# Mutating a minibinder against Chitinophaga RNA polymerase

The target is RNA polymerase from Chitinophaga, possibly a single domain of it.

Target sequence: MQQTDEPVSLWQKIRKGDKEALFVLYDDMYFHLVRYGLSVYADSDLVKDCIGQLFLKIWDRHASLNDVENVRSYLFTFLRRTIVDHLNAKGRTASVMLDIHAEEGTEASYEEIIIARERDEEMNRDLRNALNALSPKQIELIRMKFFENLSYKEIAHLNSQSVKTSYNTIYDAIKVLRLKLKM

Starting binder sequence: SKSYLEIFLLQILKIFIKDLKEAREEEARNGSTPDIEEKIRFVEKSIKELVESLEISREEYEELENQ

This is the structural model for those sequences.
Amino acid sequence: MQQTDEPVSLWQKIRKGDKEALFVLYDDMYFHLVRYGLSVYADSDLVKDCIGQLFLKIWDRHASLNDVENVRSYLFTFLRRTIVDHLNAKGRTASVMLDIHAEEGTEASYEEIIIARERDEEMNRDLRNALNALSPKQIELIRMKFFENLSYKEIAHLNSQSVKTSYNTIYDAIKVLRLKLKM
Amino acid sequence: SKSYLEIFLLQILKIFIKDLKEAREEEARNGSTPDIEEKIRFVEKSIKELVESLEISREEYEELENQ
């Protein structure tokens, strides 16, 4: 019988000083945290840095961590707070992400950020129409690759697909965008 | 408004062309015969056309301002 570790089970092991459980949780959650973090603030380098800081803090404090019922929600909330604190230290306002989703959901979608940006400018009407012509899979891979700055290996892993399928899907999306440009 | 779509597409194509060329090298090392050359040519042509279109639009805008 093959057992997959649940985030709650990993959390308990981490609290007891199990460093391997920390790495497993990191690997399981990394791309989910990147996707969520970009919905909070659209800067891939900053989001990835904040994820690193988050896990370093968890390890530094593992002996004093509280038990939690929903580890994913805890991590998303912690990440959001880490991003906001980082932005405040730099004097930046995260008003776009706060206006959209930062207060309401742990998995606020990338699509909601795209929609909000398109809604704000009439000059972006052609861009919005072109993006709306993409299939859900196409828009997801465009977002992962070009907004989240994920590698094809990372995209393939997250979507349980090949690297070739990943770039072919993006190629097909580009062809759709080119067609909308000609209209 | 077409300018914003052209700029967006140009930005992603500059990244994607690097990705395709890396994939070509990876597939060649594994002994695969990639169909990727046609995709690379399409993306290179698309980049050239977008750059030309944006330059024409800039020149037209500058001419109107000088009138």
């Amino acid at each position: 019988m093959q057992q997959t570790d649940e985030p709650v089970s990993l959390w308990q092991k981490i609290r007891k000083g199990d460093k391997e459980a920390l790495f497993v949780l990191y690997d399981d959650m990394y791309f989910h945290l990147v996707r969520y973090g970009l919905s909070v603030y659209a800067d891939s380098d900053l989001v990835k840095d904040c994820i690193g800081q988050l896990f370093l803090k968890i390890w530094d404090r593992h002996a004093s961590l509280n038990d939690v019922e929903n580890v994913r929600s805890y991590l998303f909330t912690f990440l959001r707070r880490t991003i906001v604190d980082h932005l405040n230290a730099k004097g930046r306002t995260a008003s776009v992400m706060l206006d959209i989703h930062a207060e309401e959901g742990t998995e606020a979608s990338y699509e909601e950020i795209i929609i909000a940006r398109e809604r704000d400018e009439e000059m972006n009407r052609d861009l919005r129409n072109a993006l709306n012509a993409l299939s859900p899979k196409q828009i997801e891979l465009i977002r992962m690759k070009f907004f989240e700055n994920l590698s094809y290996k990372e995209i393939a892993h997250l979507n349980s697909q090949s690297v070739k399928t990943s770039y072919n899907t993006i190629y097909d999306a580009i062809k759709v965008l080119r067609l909308k440009l000609k209209m | 408004s077409k300018s914003y779509l052209e700029i967006f597409l140009l930005q992603i194509l500059k990244i994607f062309i690097k990705d395709l060329k890396e994939a070509r090298e990876e597939e060649a090392r594994n002994g695969s015969t990639p169909d990727i050359e046609e995709k690379i040519r399409f993306v290179e042509k698309s980049i050239k056309e977008l750059v030309e279109s944006l330059e024409i639009s800039r020149e037209e805008y500058e001419e109107l301002e000088n009138q």

All structures and outcomes here are computed predictions, and none has been checked by experiment.

Step 1. The starting binder receives Tyr4Phe, Asp19Gln and Ser46Glu. In its first helix, Tyr4 rests on target Met123, while Asp19 pairs with target Lys145 and hydrogen-bonds to target Tyr152. Ser46, in the second helix, hydrogen-bonds to target Arg178. Predicted affinity decreases sharply, so the starting design remains the current lead. The variant cannot be placed reliably. Neutral glutamine cannot keep the salt bridge, which is one plausible cause.

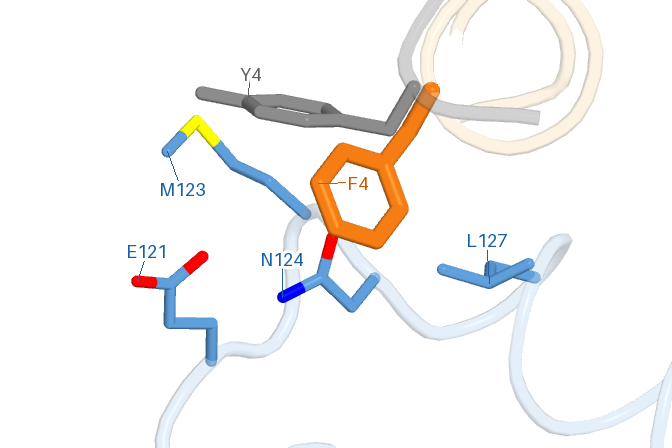
Tyr4Phe near target Met123, Asn124 and Leu127, with the old side chain gray, the new one orange and target residues blue. Each close-up shows one of several predicted models, with close polar atoms joined by dashes; some don't hold up in repeat predictions, and the text doesn't count them.

Step 2. Leu5Phe, Ile12Val, Asp19Ser and Ala23Leu all fall in the first helix. Leu5 lies against target Leu127, Ala130 and Leu181, Ile12 against target Phe146, and Ala23 against target Tyr167, while Asp19 holds its salt bridge. The variant ranks far lower and is dropped. No dependable binding mode emerges. The charge at 19 is gone again, and resizing three nonpolar side chains may also spoil the fit.

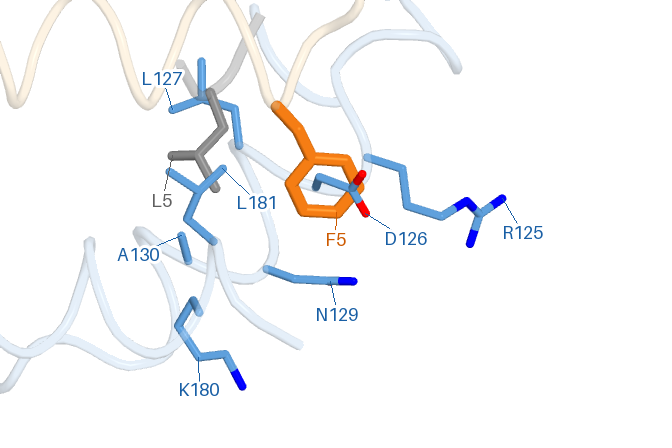
Leu5Phe among target Leu127, Ala130, Lys180 and Leu181.

Step 3. The second helix takes Phe42Tyr, Lys45Arg and Leu50His. Phe42 sits on target Tyr171 and Lys175, Lys45 has no lasting partner, and Leu50 grazes target Leu181. Predicted affinity increases, and this becomes the current lead. Tyr42 keeps the ring's contacts and adds a hydrogen bond to target Arg178, as does His50, while Arg45 stays free. The binder shifts, bringing its Phe8, Leu9 and Ile12 against target Leu177, Leu181 and Ile174, respectively. Offering acceptors to the arginine probably helps, though the three mutations cannot be separated.

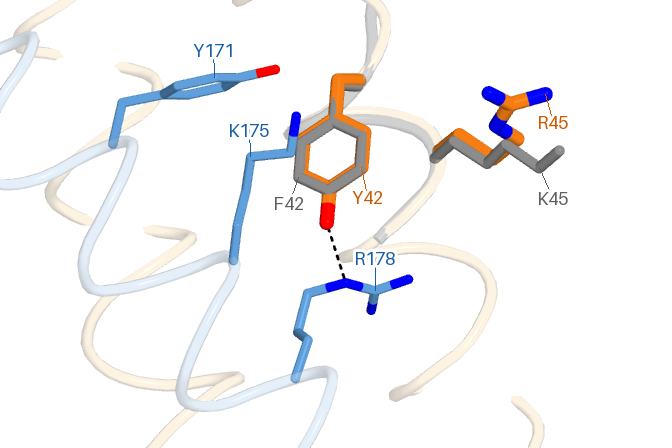
Phe42Tyr and Lys45Arg beside target Tyr171, Lys175 and Arg178.

Step 4. The mutations are Gln11Thr, Ile12Tyr, Phe16Tyr and Ile36Phe. Gln11 touches target Arg35 and hydrogen-bonds to target His101, Ile12 meets target Phe146 and Ile174, and Ile36 meets target Tyr167. Phe16 nestles among target Tyr152, Tyr167, Ile170, Tyr171 and Ile174. The set is expected to hurt badly and is discarded. The model finds no convincing complex, perhaps because extra bulk and hydroxyls at 12 and 16 suit this nonpolar surface poorly.

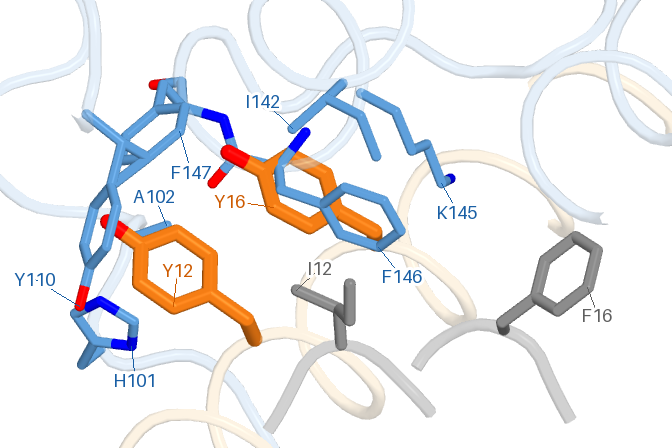
Ile12Tyr and Phe16Tyr with target Ile142, Lys145, Phe146 and Phe147.

Step 5. Asp19Glu, Tyr42Phe and Ser46Gln alter the binder's partner for target Lys145 and two of its hydrogen bonds to target Arg178. The design falls far below the current lead, which stays. Its placement is uncertain. Glutamate preserves the charge at 19, so either reach matters there too or the fault lies with the lost hydroxyl at 42 or the longer side chain at 46.

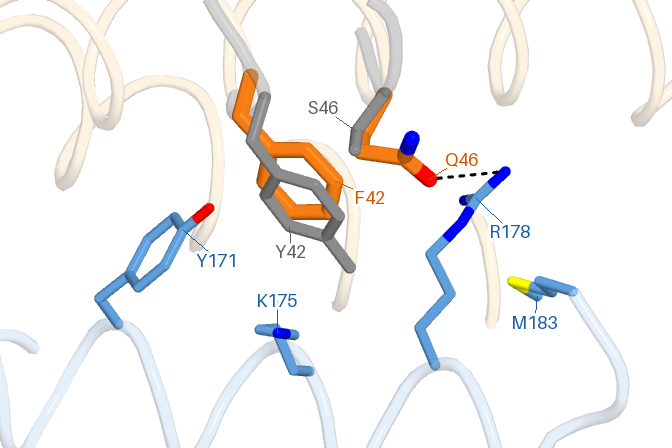
Tyr42Phe and Ser46Gln near target Tyr171, Lys175 and Arg178.

Step 6. Next come Lys14Met, Tyr42Pro and Glu49Asn. Lys14 makes no regular target contact, Tyr42 lies along target Tyr171, Lys175 and Arg178, and Glu49 forms a salt bridge with that arginine. Predicted affinity decreases steeply, and nothing is kept. There is no trustworthy structure to inspect, but proline removes the ring and probably distorts the helix, while asparagine gives up the charge.

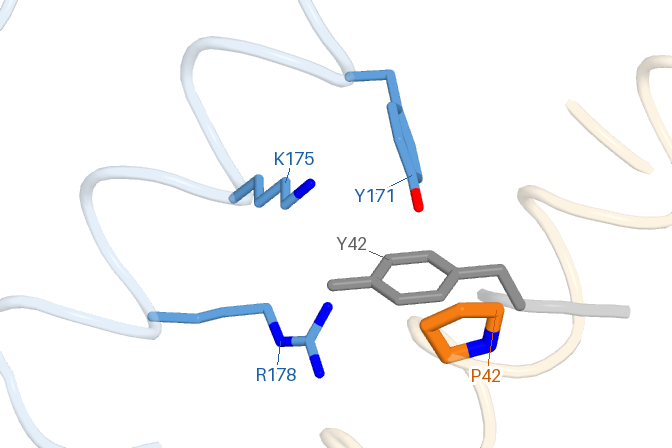
Tyr42Pro opposite target Tyr171, Lys175 and Arg178.

Step 7. This step combines Phe8Leu, Asp19Phe, Tyr42Leu and Ser46Ala. Phe8 contacts target Leu127, Phe147 and Leu177, and the other three supply polar bonds to target Lys145, Tyr152 and Arg178. The combination ranks much lower and is set aside. It has no well-defined position on the target. Shrinking two aromatic side chains while removing those polar bonds likely weakens both helices' modelled grip.

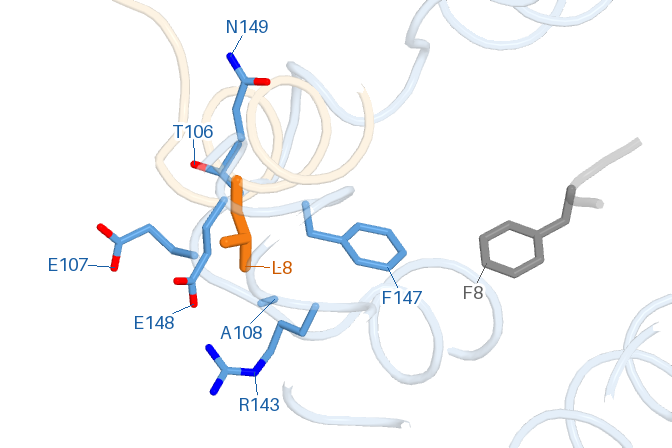
Phe8Leu shown with target Arg143, Phe147 and Glu148.

Step 8. Tyr4Met, Leu13Gln and Glu27Arg run along the first helix. Tyr4 leans on target Met123, Leu13 leans on target Ile174, and Glu27 hydrogen-bonds to target Tyr167. Together they are expected to hurt considerably, leaving the current lead unchanged. Gln13 still reaches target Ile174, but Met4 only brushes target Arg117, Asn124 and Leu127, and Arg27 scarcely meets target Tyr167. As the binder moves, its Ile36 leaves that tyrosine and its His50 loses the bond to target Arg178. The cost seems spread across the interface.

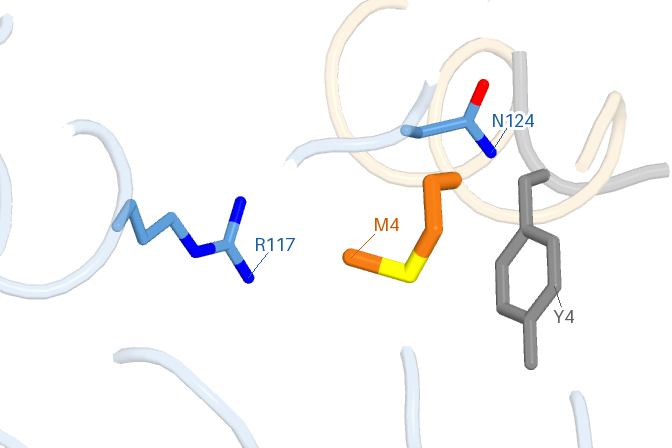
Tyr4Met beside target Arg117 and Asn124.

Step 9. The binder takes Ser1Pro, Glu6Arg, Phe16Ala and Tyr42Phe. Ser1 skims target Met123, Glu6 touches target Leu181, Phe16 fills the patch around target Ile170 and Ile174, and Tyr42 bonds to target Arg178. A large decrease in predicted affinity rules the variant out. Pro1 and Ala16 have no stable contacts, and Arg6 hardly reaches target Leu181. In the altered pose, Phe42 meets target Tyr152, Tyr167 and Tyr171, all former neighbors of binder Phe16, and binder Asp19 loses target Tyr152. New contacts from binder Tyr4 and Leu5 do not compensate. Removing the ring at 16 is the likeliest cause.

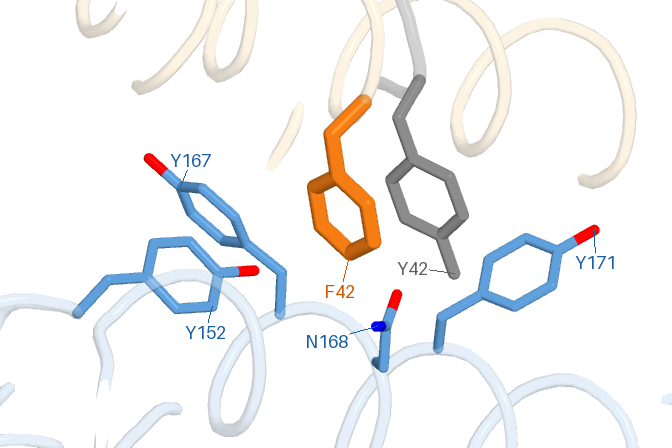
Tyr42Phe among target Tyr152, Tyr167, Asn168 and Tyr171.

Step 10. Of the residues changed by Lys14Tyr, His50Phe and Val51Met, only His50 consistently engages the target, through its hydrogen bond to Arg178. The variant ranks well below the current lead and is abandoned. Its docking is unreliable. Phenylalanine cannot make that bond, but neither could the leucine in the starting design, so the contacts do not fully explain the drop.

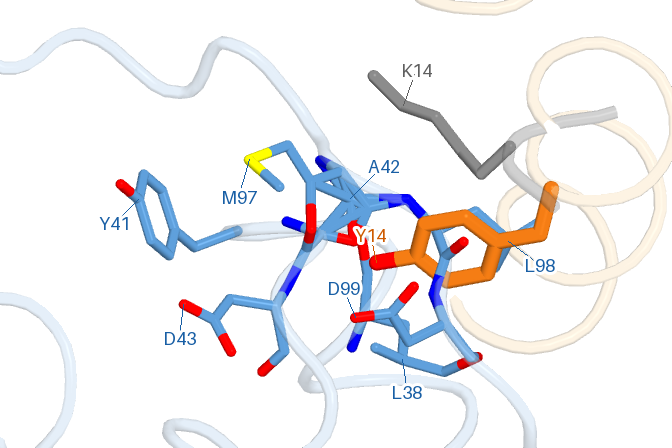
Lys14Tyr with target Leu38, Tyr41, Met97 and Leu98.

Step 11. Lys2Trp, Leu10His, Tyr42Phe and Glu49Gln are made together. Lys2 and Leu10 have no persistent target partners, whereas Tyr42 and Glu49 both hold target Arg178. Predicted affinity decreases greatly, and the current lead stands. No credible arrangement is found. Losing both a hydroxyl and a negative charge around the arginine could account for this.

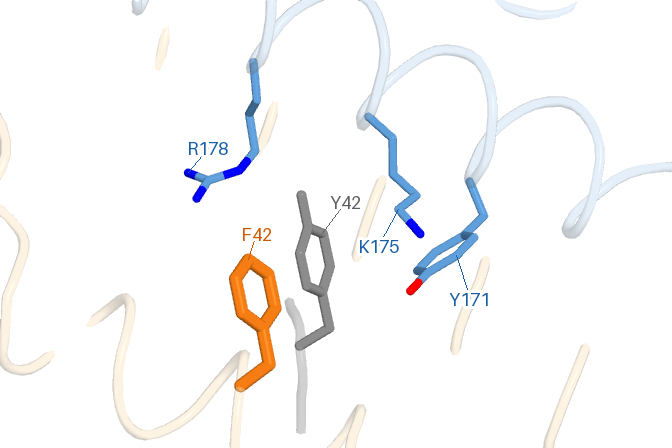
Tyr42Phe next to target Tyr171, Lys175 and Arg178.

Step 12. Tyr4Ala, Gln11His, Ser46Asn and Glu49Asp involve both helices. Tyr4 touches target Met123, Gln11 reaches target Arg35 and His101, and Ser46 and Glu49 bond to target Arg178. This variant ranks higher and takes over as the current lead. Ala4 settles on target Leu127, while His11 lies against target Phe147 and hydrogen-bonds to the backbone of target Phe146. Asn46 and Asp49 keep their hold on the arginine and also engage target Tyr171. With the binder repositioned, its Leu5, Phe8 and Phe16 gain target Lys180, Ile142 and Phe146, respectively, although Ile12 and Leu13 leave target Ile174 and Leu9 leaves target Arg178. The richer polar network and the smaller residue at 4 may favor this seating, but no mutation is tested alone.

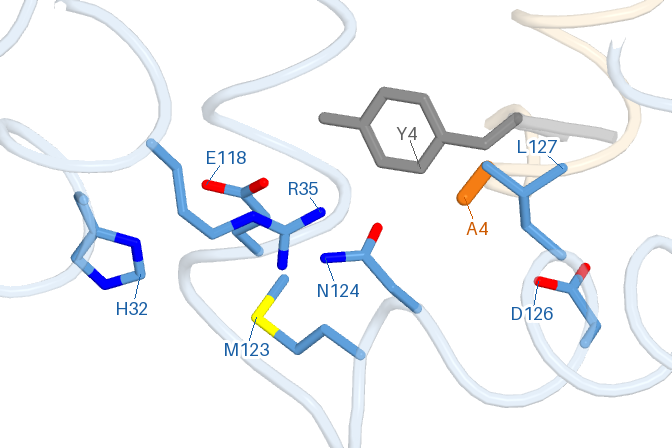
Tyr4Ala near target Met123, Asn124, Asp126 and Leu127.

Step 13. Glu6Arg, Lys39Ala and Glu55Val each change a charged residue. Glu6 now just grazes target Leu181, Lys39 rests on target Tyr152, and Glu55 has no steady partner. The mutations are expected to hurt substantially and are not retained. Arg6 does contact target Leu181, but Ala39 only skims target Tyr167, and the shifted binder loses the contacts of Ala4 and His11. Lysine's long chain may help seat the binder, and the added positive charge may be unwelcome near target Arg178 and Lys180.

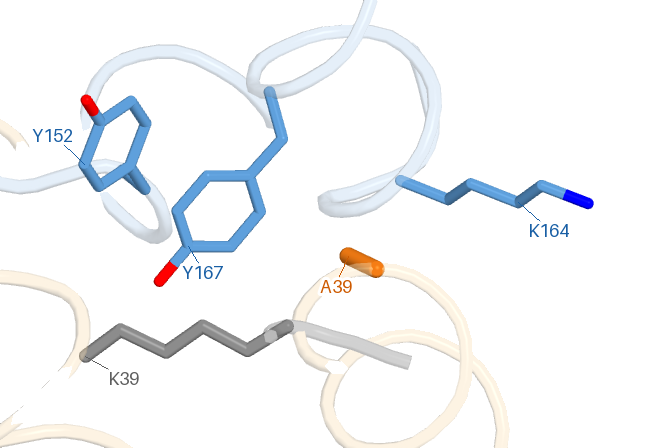
Lys39Ala facing target Tyr152, Lys164 and Tyr167.

Step 14. The changes are Leu9Tyr, Ile12Trp, Glu38Met and Asp49Tyr. Leu9 lies against target Leu177 and Leu181, Ile12 against target Phe146, and Glu38 against target Tyr167, while Asp49 links target Tyr171 and Arg178. Ranking far lower, the variant is passed over. The prediction settles on no clear pose. Large rings at 9 and 12 probably crowd the interface, and tyrosine at 49 cannot form the salt bridge.

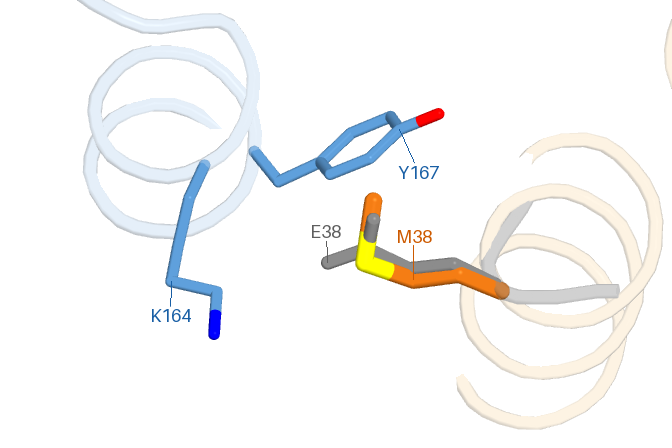
Glu38Met beside target Lys164 and Tyr167.

Step 15. Leu5His, Ile12Val and Tyr42Phe are introduced. Leu5 sits among target Leu127, Ala130, Lys180 and Leu181, and Ile12 touches target Phe146. Tyr42 now lies among target Tyr152, Tyr167 and Tyr171, hydrogen-bonding to the backbone of the latter two. Predicted affinity decreases markedly, so the current lead is kept. The complex is too uncertain to read. A polar ring in leucine's greasy site, a shorter side chain at 12 and the missing hydroxyl could each contribute.

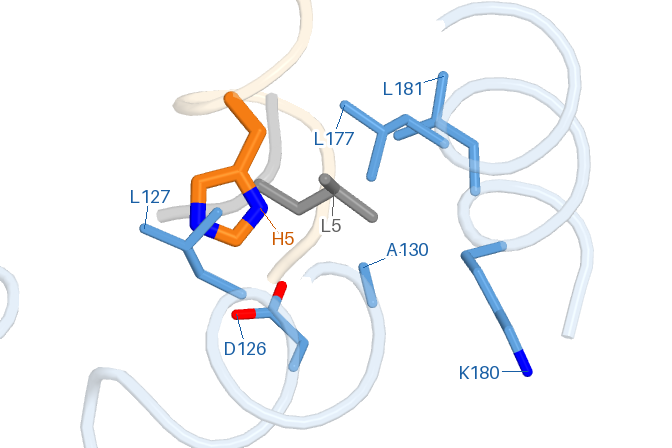
Leu5His among target Leu127, Ala130, Leu177 and Leu181.

The best design overall comes from step 12, ranks higher than the start and has a confidently predicted interface. It carries Phe42Tyr, Lys45Arg and Leu50His from step 3, plus Tyr4Ala, Gln11His, Ser46Asn and Glu49Asp.

Final binder sequence: SKSALEIFLLHILKIFIKDLKEAREEEARNGSTPDIEEKIRYVERNIKDHVESLEISREEYEELENQ

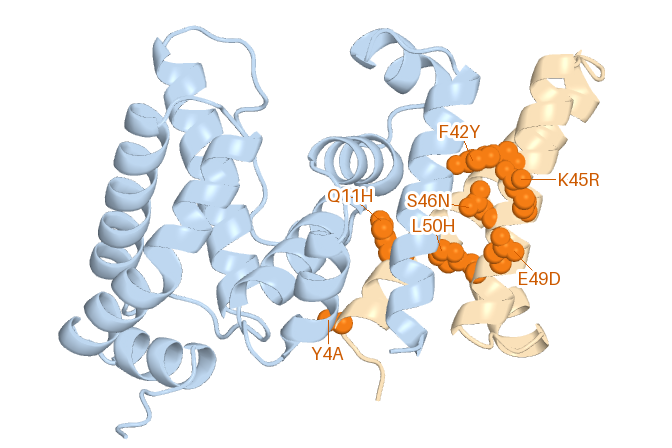
The whole final complex, with the target pale blue, the binder pale orange and side chains that differ from the start as orange spheres.

For this target, the predictions favor a closely fitted nonpolar face on the binder's first helix. That means aliphatic Leu5, Leu9 and Ile12 and aromatic Phe8 and Phe16, covering target Leu127, Phe146, Phe147, Ile174, Leu177 and Leu181. At its edges, they favor a small residue at 4, histidine at 11 and a short acid at 19 for target Lys145 and Tyr152.

On the second helix, they favor Lys39 against target Tyr152, Tyr42 among the target's tyrosines, and polar Asn46, Asp49 and His50 around target Arg178. They disfavor bulkier rings at 5, 9 or 12, smaller side chains at 8, 12 or 16, replacing Asp19 or Tyr42, and losing the negative charge at 49. Since every step changes several residues, these preferences are inferred from combinations and are not established for any single position.